Scientist: The target is Type-1A pilin from Hafnia: MSLNKSVLCLALSLAAFSQCSMAKDGTINFTGSIVESPCVVSRDTQYQDVNLGEVQSSTFVQAKDTSAFKDFNIDLEECNTTTLKNANVTFRGTSDDIDTDLLAVGGEAGAAKGVGIEITDQSGAIVSMNKASSDMSLVNGQNILYFKARYKATKVPVVSGHANAQADFQIAYK

The site spans several strands and neighbouring loops, and the starting binder is this nanobody: QVQLVESGGGLVQAGGSLRLSCAASGSISSLPGIGWYRQAPGKQRELVAAILSSGRTIYADSVKGRFTLSRDNAKNTVYLQMNSLKPEDTAVYYCNVPQYLEYWGQGTQVTVSS

Modelled complex:
């Protein structure tokens, strides 16, 4: 919201003021940074949807029961491994209230309850929300960071509904 | 533990074809993917192509349209069909599992003469 520069000019001109303030019609803020990044995340994996499918609530008989894994990956391009030869990934998002390793689902009306999303590396080792994964070796050029995701029950009975979530990811090079 | 062994390299004239094989000691469907990498003399190793467990394929720009991946789950083998070979494709070719690139086999030499 711009200052009312016309009011200032009007008040000064009625008193023989010559100071008409420099009004501006708006402000555009340019923000950003110049950083040193060994790799470029591919556009196809920078913004992706992972469909965990429709899972029957009867699949979850007790806490820690899981759905089937679905694979996803983060592709890195133009990697320069002269200095930095490893990467790890942190998935950032809201953790499940019962199991803080899991990504929380829901938050909207009709959302499923009693499940969260577990992310693992290719070996099945848990990549906890908001914590770095294990280091992964890089080669020069293109690289593929492989992950798996699934639903995991935190409390039974699971209440059926939409089980959607969103996480950001951040890559650290070392 | 799954071991990967490369074969199928050789000497070929420019414009020729070769098919490389990556034979696994166990089920390839249990792996997240298999990638082909190459290292030319004096150069760093680079990804050439990969086929993921989902069936998705990834190709380096320098080989798109010329190289084709396929897999045979019954034989636990991934193939790299290399067509329209150029002298710059000369390298030792390796297969490995993407993400955990700590150990490499001996590779298979591909030499493309002009």
């Amino acid at each position: 919201m711009s200052l009312n520069k016309s009011v200032l000019c009007l008040a000064l001109s009625l008193a023989a003021f010559s100071q008409c303030s420099m009004a501006k019609d708006g402000t555009i803020n340019f923000t950003g940074s110049i950083v040193e990044s060994p790799c470029v995340v591919s556009r196809d994996t920078q913004y992706q949807d992972v469909n965990l499918g429709e899972v029957q609530s009867s699949t979850f008989v007790q806490a820690k029961d899981t759905s089937a894994f679905k694979d996803f990956n983060i592709d890195l391009e133009e990697c320069n491994t002269t200095t930095l030869k490893n990467a790890n990934v942190t998935f950032r998002g809201t953790s499940d209230d019962i199991d803080t390793d899991l990504l929380a689902v829901g938050g909207e009306a009709g959302a499923a309850k009693g499940v969260g999303i577990e992310i693992t590396d290719q070996s099945g080792a848990i990549v906890s929300m908001n914590k770095a994964s294990s280091d992964m070796s890089l080669v020069n050029g293109q690289n593929i960071l492989y992950f798996k995701a699934r639903y995991k029950a935190t409390k039974v009975p699971v209440v059926s509904g939409h089980a959607n979530a969103q996480a950001d990811f951040q890559i650290a090079y070392k | 533990q799954v071991q990967l062994v490369e074969s199928g390299g050789g000497l070929v004239q420019a414009g020729g074809s070769l098919r490389l094989s990556c034979a696994a000691s166990g089920s390839i469907s249990s792996l997240p993917g298999i990638g082909w990498y190459r290292q030319a003399p004096g150069k760093q190793r680079e990804l050439v192509a990969a086929i993921l467990s989902s069936g998705r394929t990834i190709y380096a720009d320098s080989v798109k349209g010329r190289f084709t991946l396929s897999r045979d789950n019954a034989k636990n083998t991934v193939y790299l069909q290399m067509n329209s070979l150029k002298p710059e494709d000369t390298a030792v070719y390796y297969c490995n599992v993407p993400q955990y690139l700590e150990y490499w086999g001996q590779g298979t030499q591909v030499t493309v003469s002009s």

What holds them together?

Colleague: All structures here, and the binding outcomes judged from them, are computed rather than measured. Numbering each chain sequentially, the binder's CDR3 covers target Q122, M136, I144 and Y146, its CDR2 meets acidic D71 and D75, and its framework rests against V139 and Q142.

Scientist: Each round edits the best design so far. Does the Q99K variant gain or lose affinity?

Colleague: It loses predicted affinity. In CDR3, Q99 packs against target Q122, M136 and Y146 and hydrogen-bonds to the backbones of S137 and Y146. Lysine yields no reliable pose, perhaps because this snug spot tolerates charge poorly.

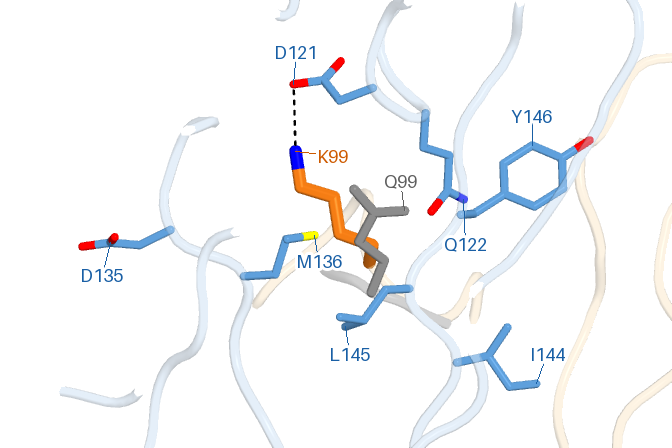
Q99K near target Q122, M136 and Y146, with the old side chain gray, the new orange and target residues blue. In every panel, a dashed line is a polar contact in that particular model; only those that persist from model to model count as bonds in the text.

Scientist: Do Y100F and L101K together make the binder less effective?

Colleague: Yes, it is predicted to be less effective. In CDR3, Y100 hydrogen-bonds to target D121, while L101 grazes S137 and V139. The variant cannot be placed confidently, and this round alone cannot apportion blame.

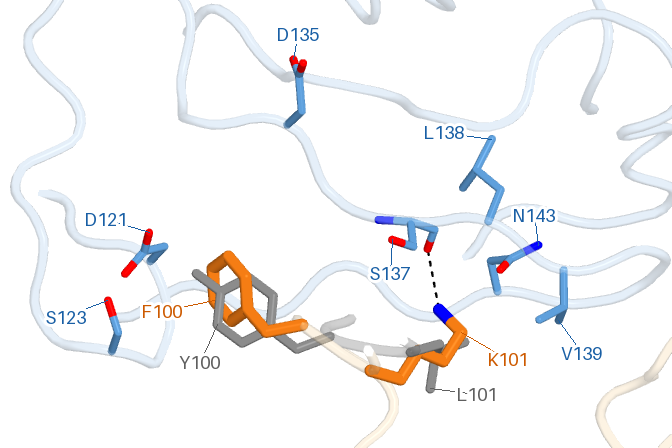
Y100F and L101K near target D121, S137 and V139.

Scientist: Does R56Y hurt or help?

Colleague: It hurts predicted binding. R56 in CDR2 forms a salt bridge with target D75 and a hydrogen bond to N73. Tyrosine lacks the positive charge, which may be why no convincing complex emerges.

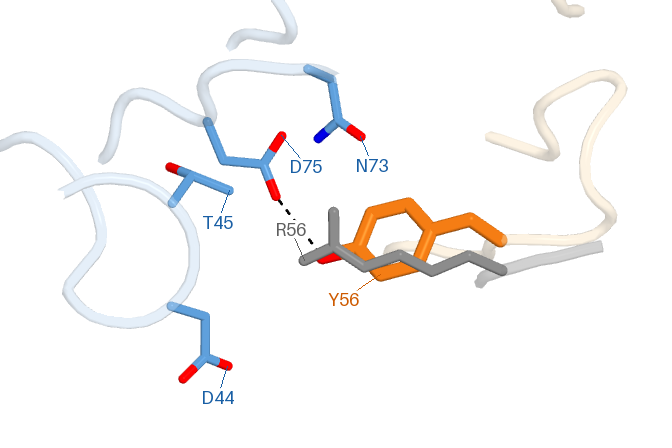
R56Y near target N73 and D75.

Scientist: Give me a call on Y100F alone: keep, cut or indifferent?

Colleague: Keep; predicted binding improves. Without the hydroxyl, the bond to target D121 goes and the ring settles against S123. Binder G33, S53 and S54 gain backbone hydrogen bonds to target Q122, Y146 and D71, respectively, which plausibly outweigh lost contacts at binder P32 and Q44. This implicates L101K in the earlier pair.

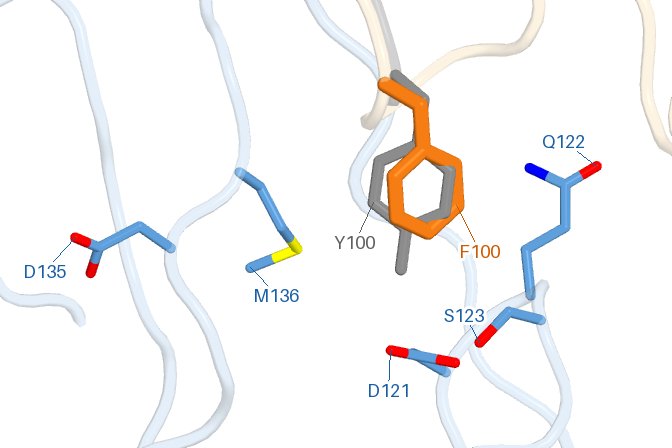
Y100F near target D121, Q122 and S123.

Scientist: Is the binder improved by V97N?

Colleague: It appears not; modelled binding worsens sharply. V97 in CDR3 only brushes target Q122, so contacts hardly explain why asparagine leaves no dependable pose. Valine may support the loop's base.

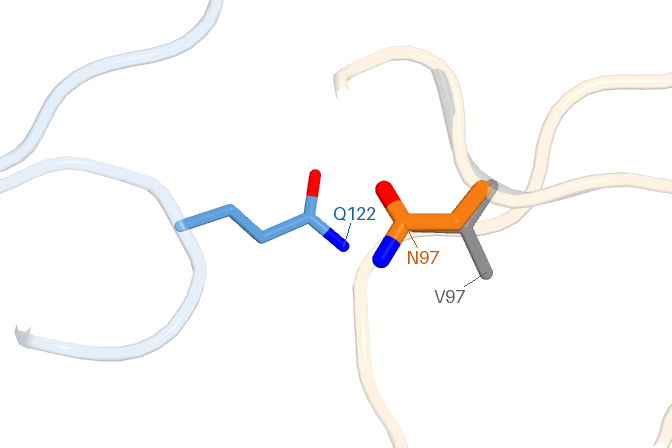
V97N near target Q122.

Scientist: Is E102D a favourable change?

Colleague: It is predicted to be neutral, so E102 stays. This CDR3 glutamate skims target S137; the shorter aspartate keeps the charge and hydrogen-bonds to that serine. Such a bond may merely replace one with water.

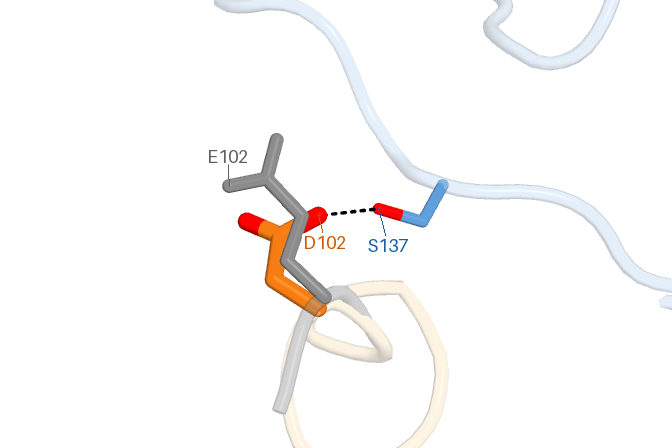
E102D near target S137.

Scientist: Does A50P with Y59F gain or lose affinity?

Colleague: It loses a great deal of predicted affinity. In CDR2, A50 and Y59 lightly touch target I144 and Q142, respectively, and the variant has no trustworthy pose. Proline could disrupt the binder's strand, but neither edit is isolated.

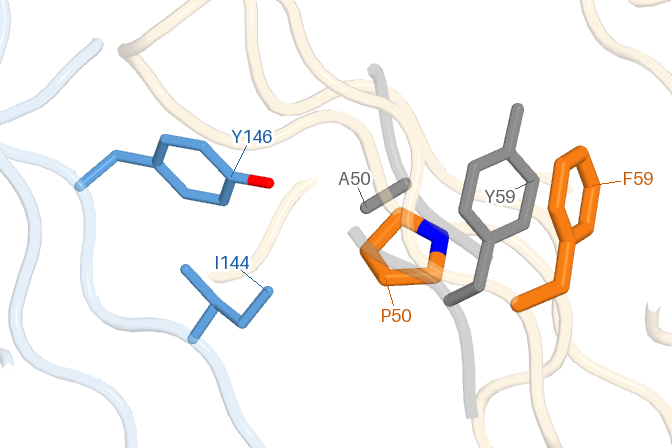
A50P and Y59F with target I144 and Y146.

Scientist: Does I58F make the binder less effective?

Colleague: Yes, according to the prediction. I58 in CDR2 rests on target I144, and phenylalanine also reaches Q142. However, the three backbone bonds gained with Y100F disappear, suggesting that the bulkier ring shifts the binder.

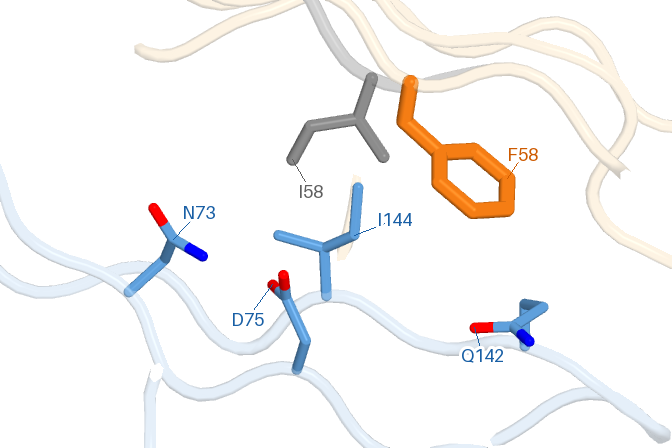
I58F near target Q142 and I144.

Scientist: Does F100L hurt or help?

Colleague: It hurts computed binding. Leucine lies against target Q122 instead of S123, and binder G33 and S53 lose their backbone bonds. With tyrosine also trailing phenylalanine, this position seems to prefer an aromatic ring without a hydroxyl.

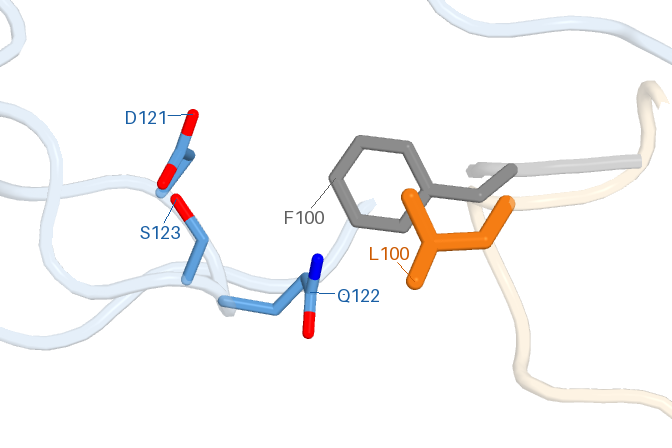
F100L near target D121, Q122 and S123.

Scientist: Keep, cut or indifferent on S54N?

Colleague: Cut; predicted binding worsens. S54 in CDR2 hydrogen-bonds to target D71 through both backbone and side chain. Asparagine makes no lasting contact, and binder L52 and S53 lose contacts with target Y146. Serine's smaller size probably suits this close approach.

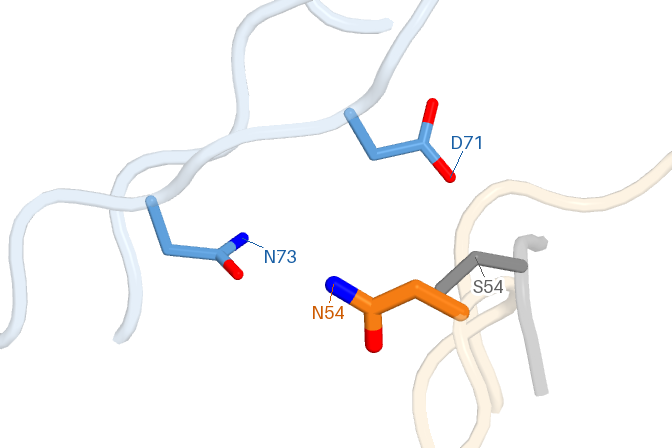
S54N near target D71 and N73.

Scientist: Is the binder improved by P32L?

Colleague: It appears not; modelled binding weakens. P32 in CDR1 grazes target Q122, whereas leucine presses on D71, a poor partner for a greasy side chain. The backbone bond from binder G33 also goes, and new contacts elsewhere apparently fail to compensate.

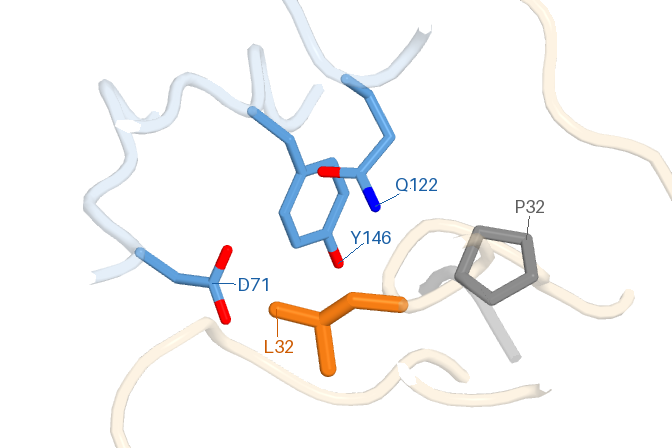
P32L near target D71, Q122 and Y146, with the old binder laid onto the new pose.

Scientist: Is L52D favourable?

Colleague: Yes, it is predicted to be favourable and is carried forward. This CDR2 position still packs against target Y146, though aspartate brings a like charge near D71. Binder P32 gains packing against target D71, Q122 and K148, while binder S53 and S54 lose hydrogen bonds. Repositioning may help, but the contacts don't clearly explain the gain.

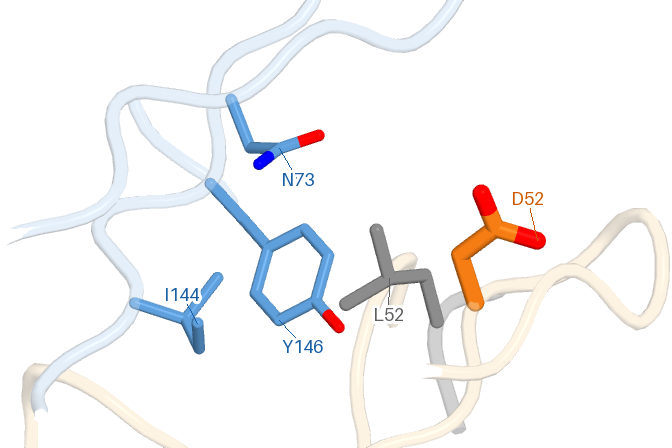
L52D near target N73, I144 and Y146.

Scientist: Does A50Q gain or lose affinity?

Colleague: It loses heavily in the prediction. A50 just reaches target I144 and Y146, and glutamine gives no credible complex. There is probably little room for a long polar side chain.

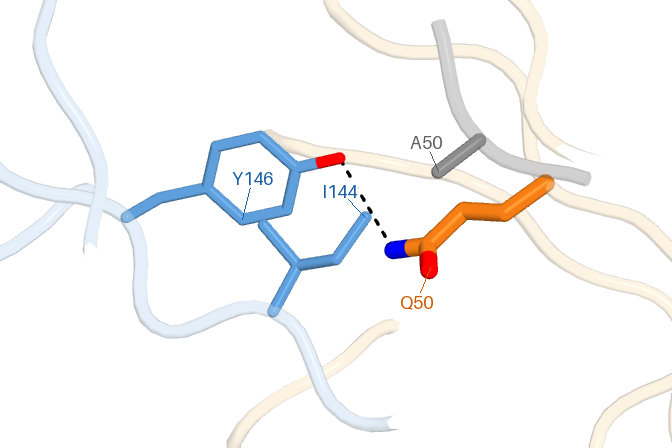
A50Q near target I144 and Y146.

Scientist: Does G33E make the binder less effective?

Colleague: Yes, it is expected to be far less effective. G33 in CDR1 bonds through its backbone to target Q122. Glutamate instead packs against Q122 and Y146, bringing negative charge near D71, and binder P32 loses packing. Crowding and repulsion are both plausible.

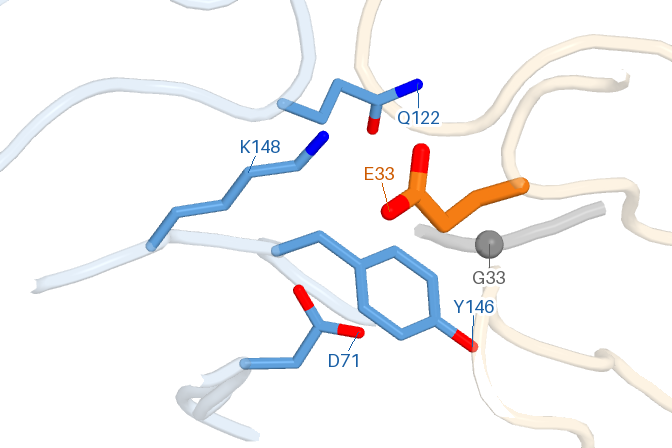
G33E near target D71, Q122, Y146 and K148.

Scientist: Does P32N with Q99D hurt or help?

Colleague: The pair hurts predicted binding. N32 hydrogen-bonds to target D71 and Q122. D99 also bonds to Q122, but gives up glutamine's packing and its backbone pairing with target S137. That loss may matter, although the edits' effects cannot be separated.

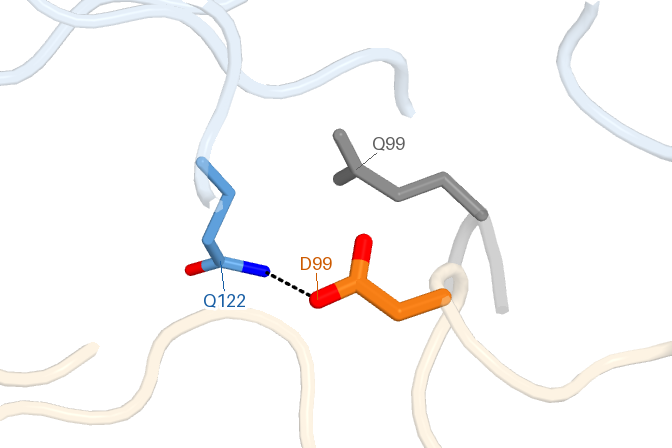
Q99D near target Q122, with the old binder laid onto the new pose.

Scientist: What is your call on L101I?

Colleague: Cut; computed binding worsens. L101 lies against target S137 and makes a backbone hydrogen bond to it. Isoleucine touches S137 and L138 but loses that bond, and binder W104 leaves target V139. Branching nearer the backbone may distort CDR3.

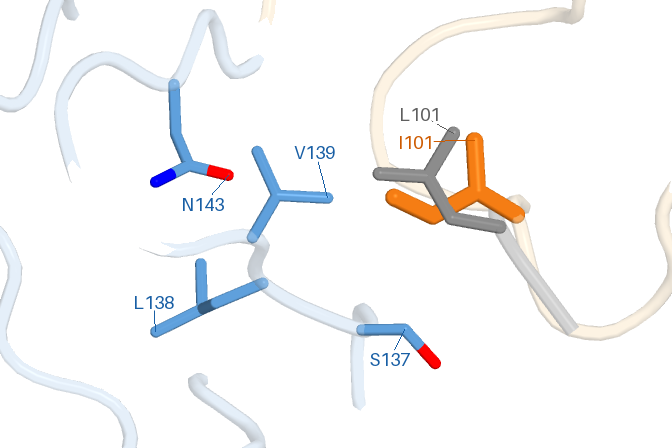
L101I near target S137, L138 and V139.

Scientist: Is the binder improved by P32G with Q99G?

Colleague: It appears so in the prediction, and both are kept. The glycines shed most of the packing these positions had around target Q122 and Y146, yet G99 retains the backbone pairing with S137. Binder S30 and S53 gain backbone bonds to target K148 and D71, respectively. Smaller, more flexible residues may let the loops settle better, but neither edit can take sole credit.

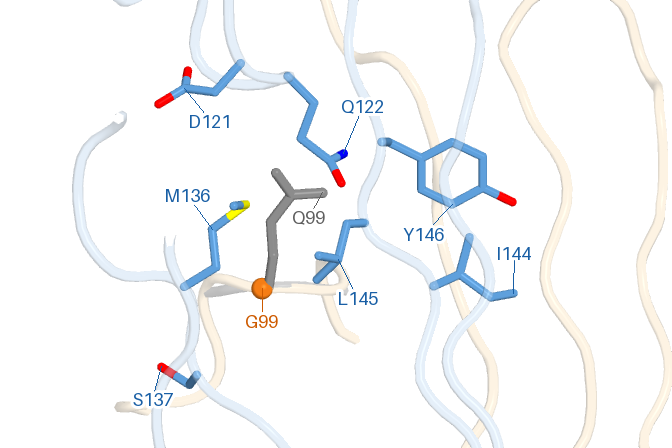
Q99G near target Q122, M136, S137 and Y146.

Scientist: Which design is best overall?

Colleague: The one carrying P32G, L52D, Q99G and Y100F: QVQLVESGGGLVQAGGSLRLSCAASGSISSLGGIGWYRQAPGKQRELVAAIDSSGRTIYADSVKGRFTLSRDNAKNTVYLQMNSLKPEDTAVYYCNVPGFLEYWGQGTQVTVSS

Its interface is confidently modelled, and it is predicted to bind far better than the starting nanobody.

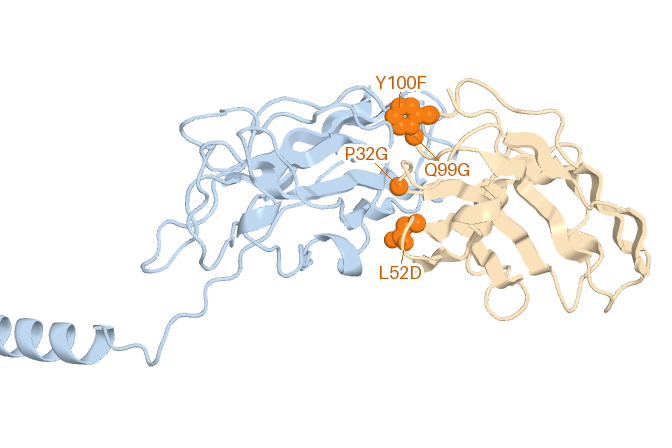
The whole final complex, with the target pale blue, the binder pale orange and side chains that differ from the start as orange spheres.

Scientist: So what does this target want from a binder?

Colleague: The predictions favour loops whose backbones can hydrogen-bond to it: binder S30 to target K148, G33 to Q122, S53 to D71, and G99 and L101 to S137. Around those bonds, they favour phenylalanine at binder position 100 against target Q122 and S123, isoleucine at 58 on I144, leucine at 101, aspartate at 52 on Y146, and glycines at 32 and 99 as a pair. Framework Y37 and L47 cover the target's hydrophobic V139 and I144.

They also favour keeping binder positions 33, 50 and 54 small, with valine at 97 and, at least in the starting pose, arginine at 56. They disfavour charge at 33 or 99, probably also at 101, and extra side-chain contact that comes at the expense of the backbone bonds.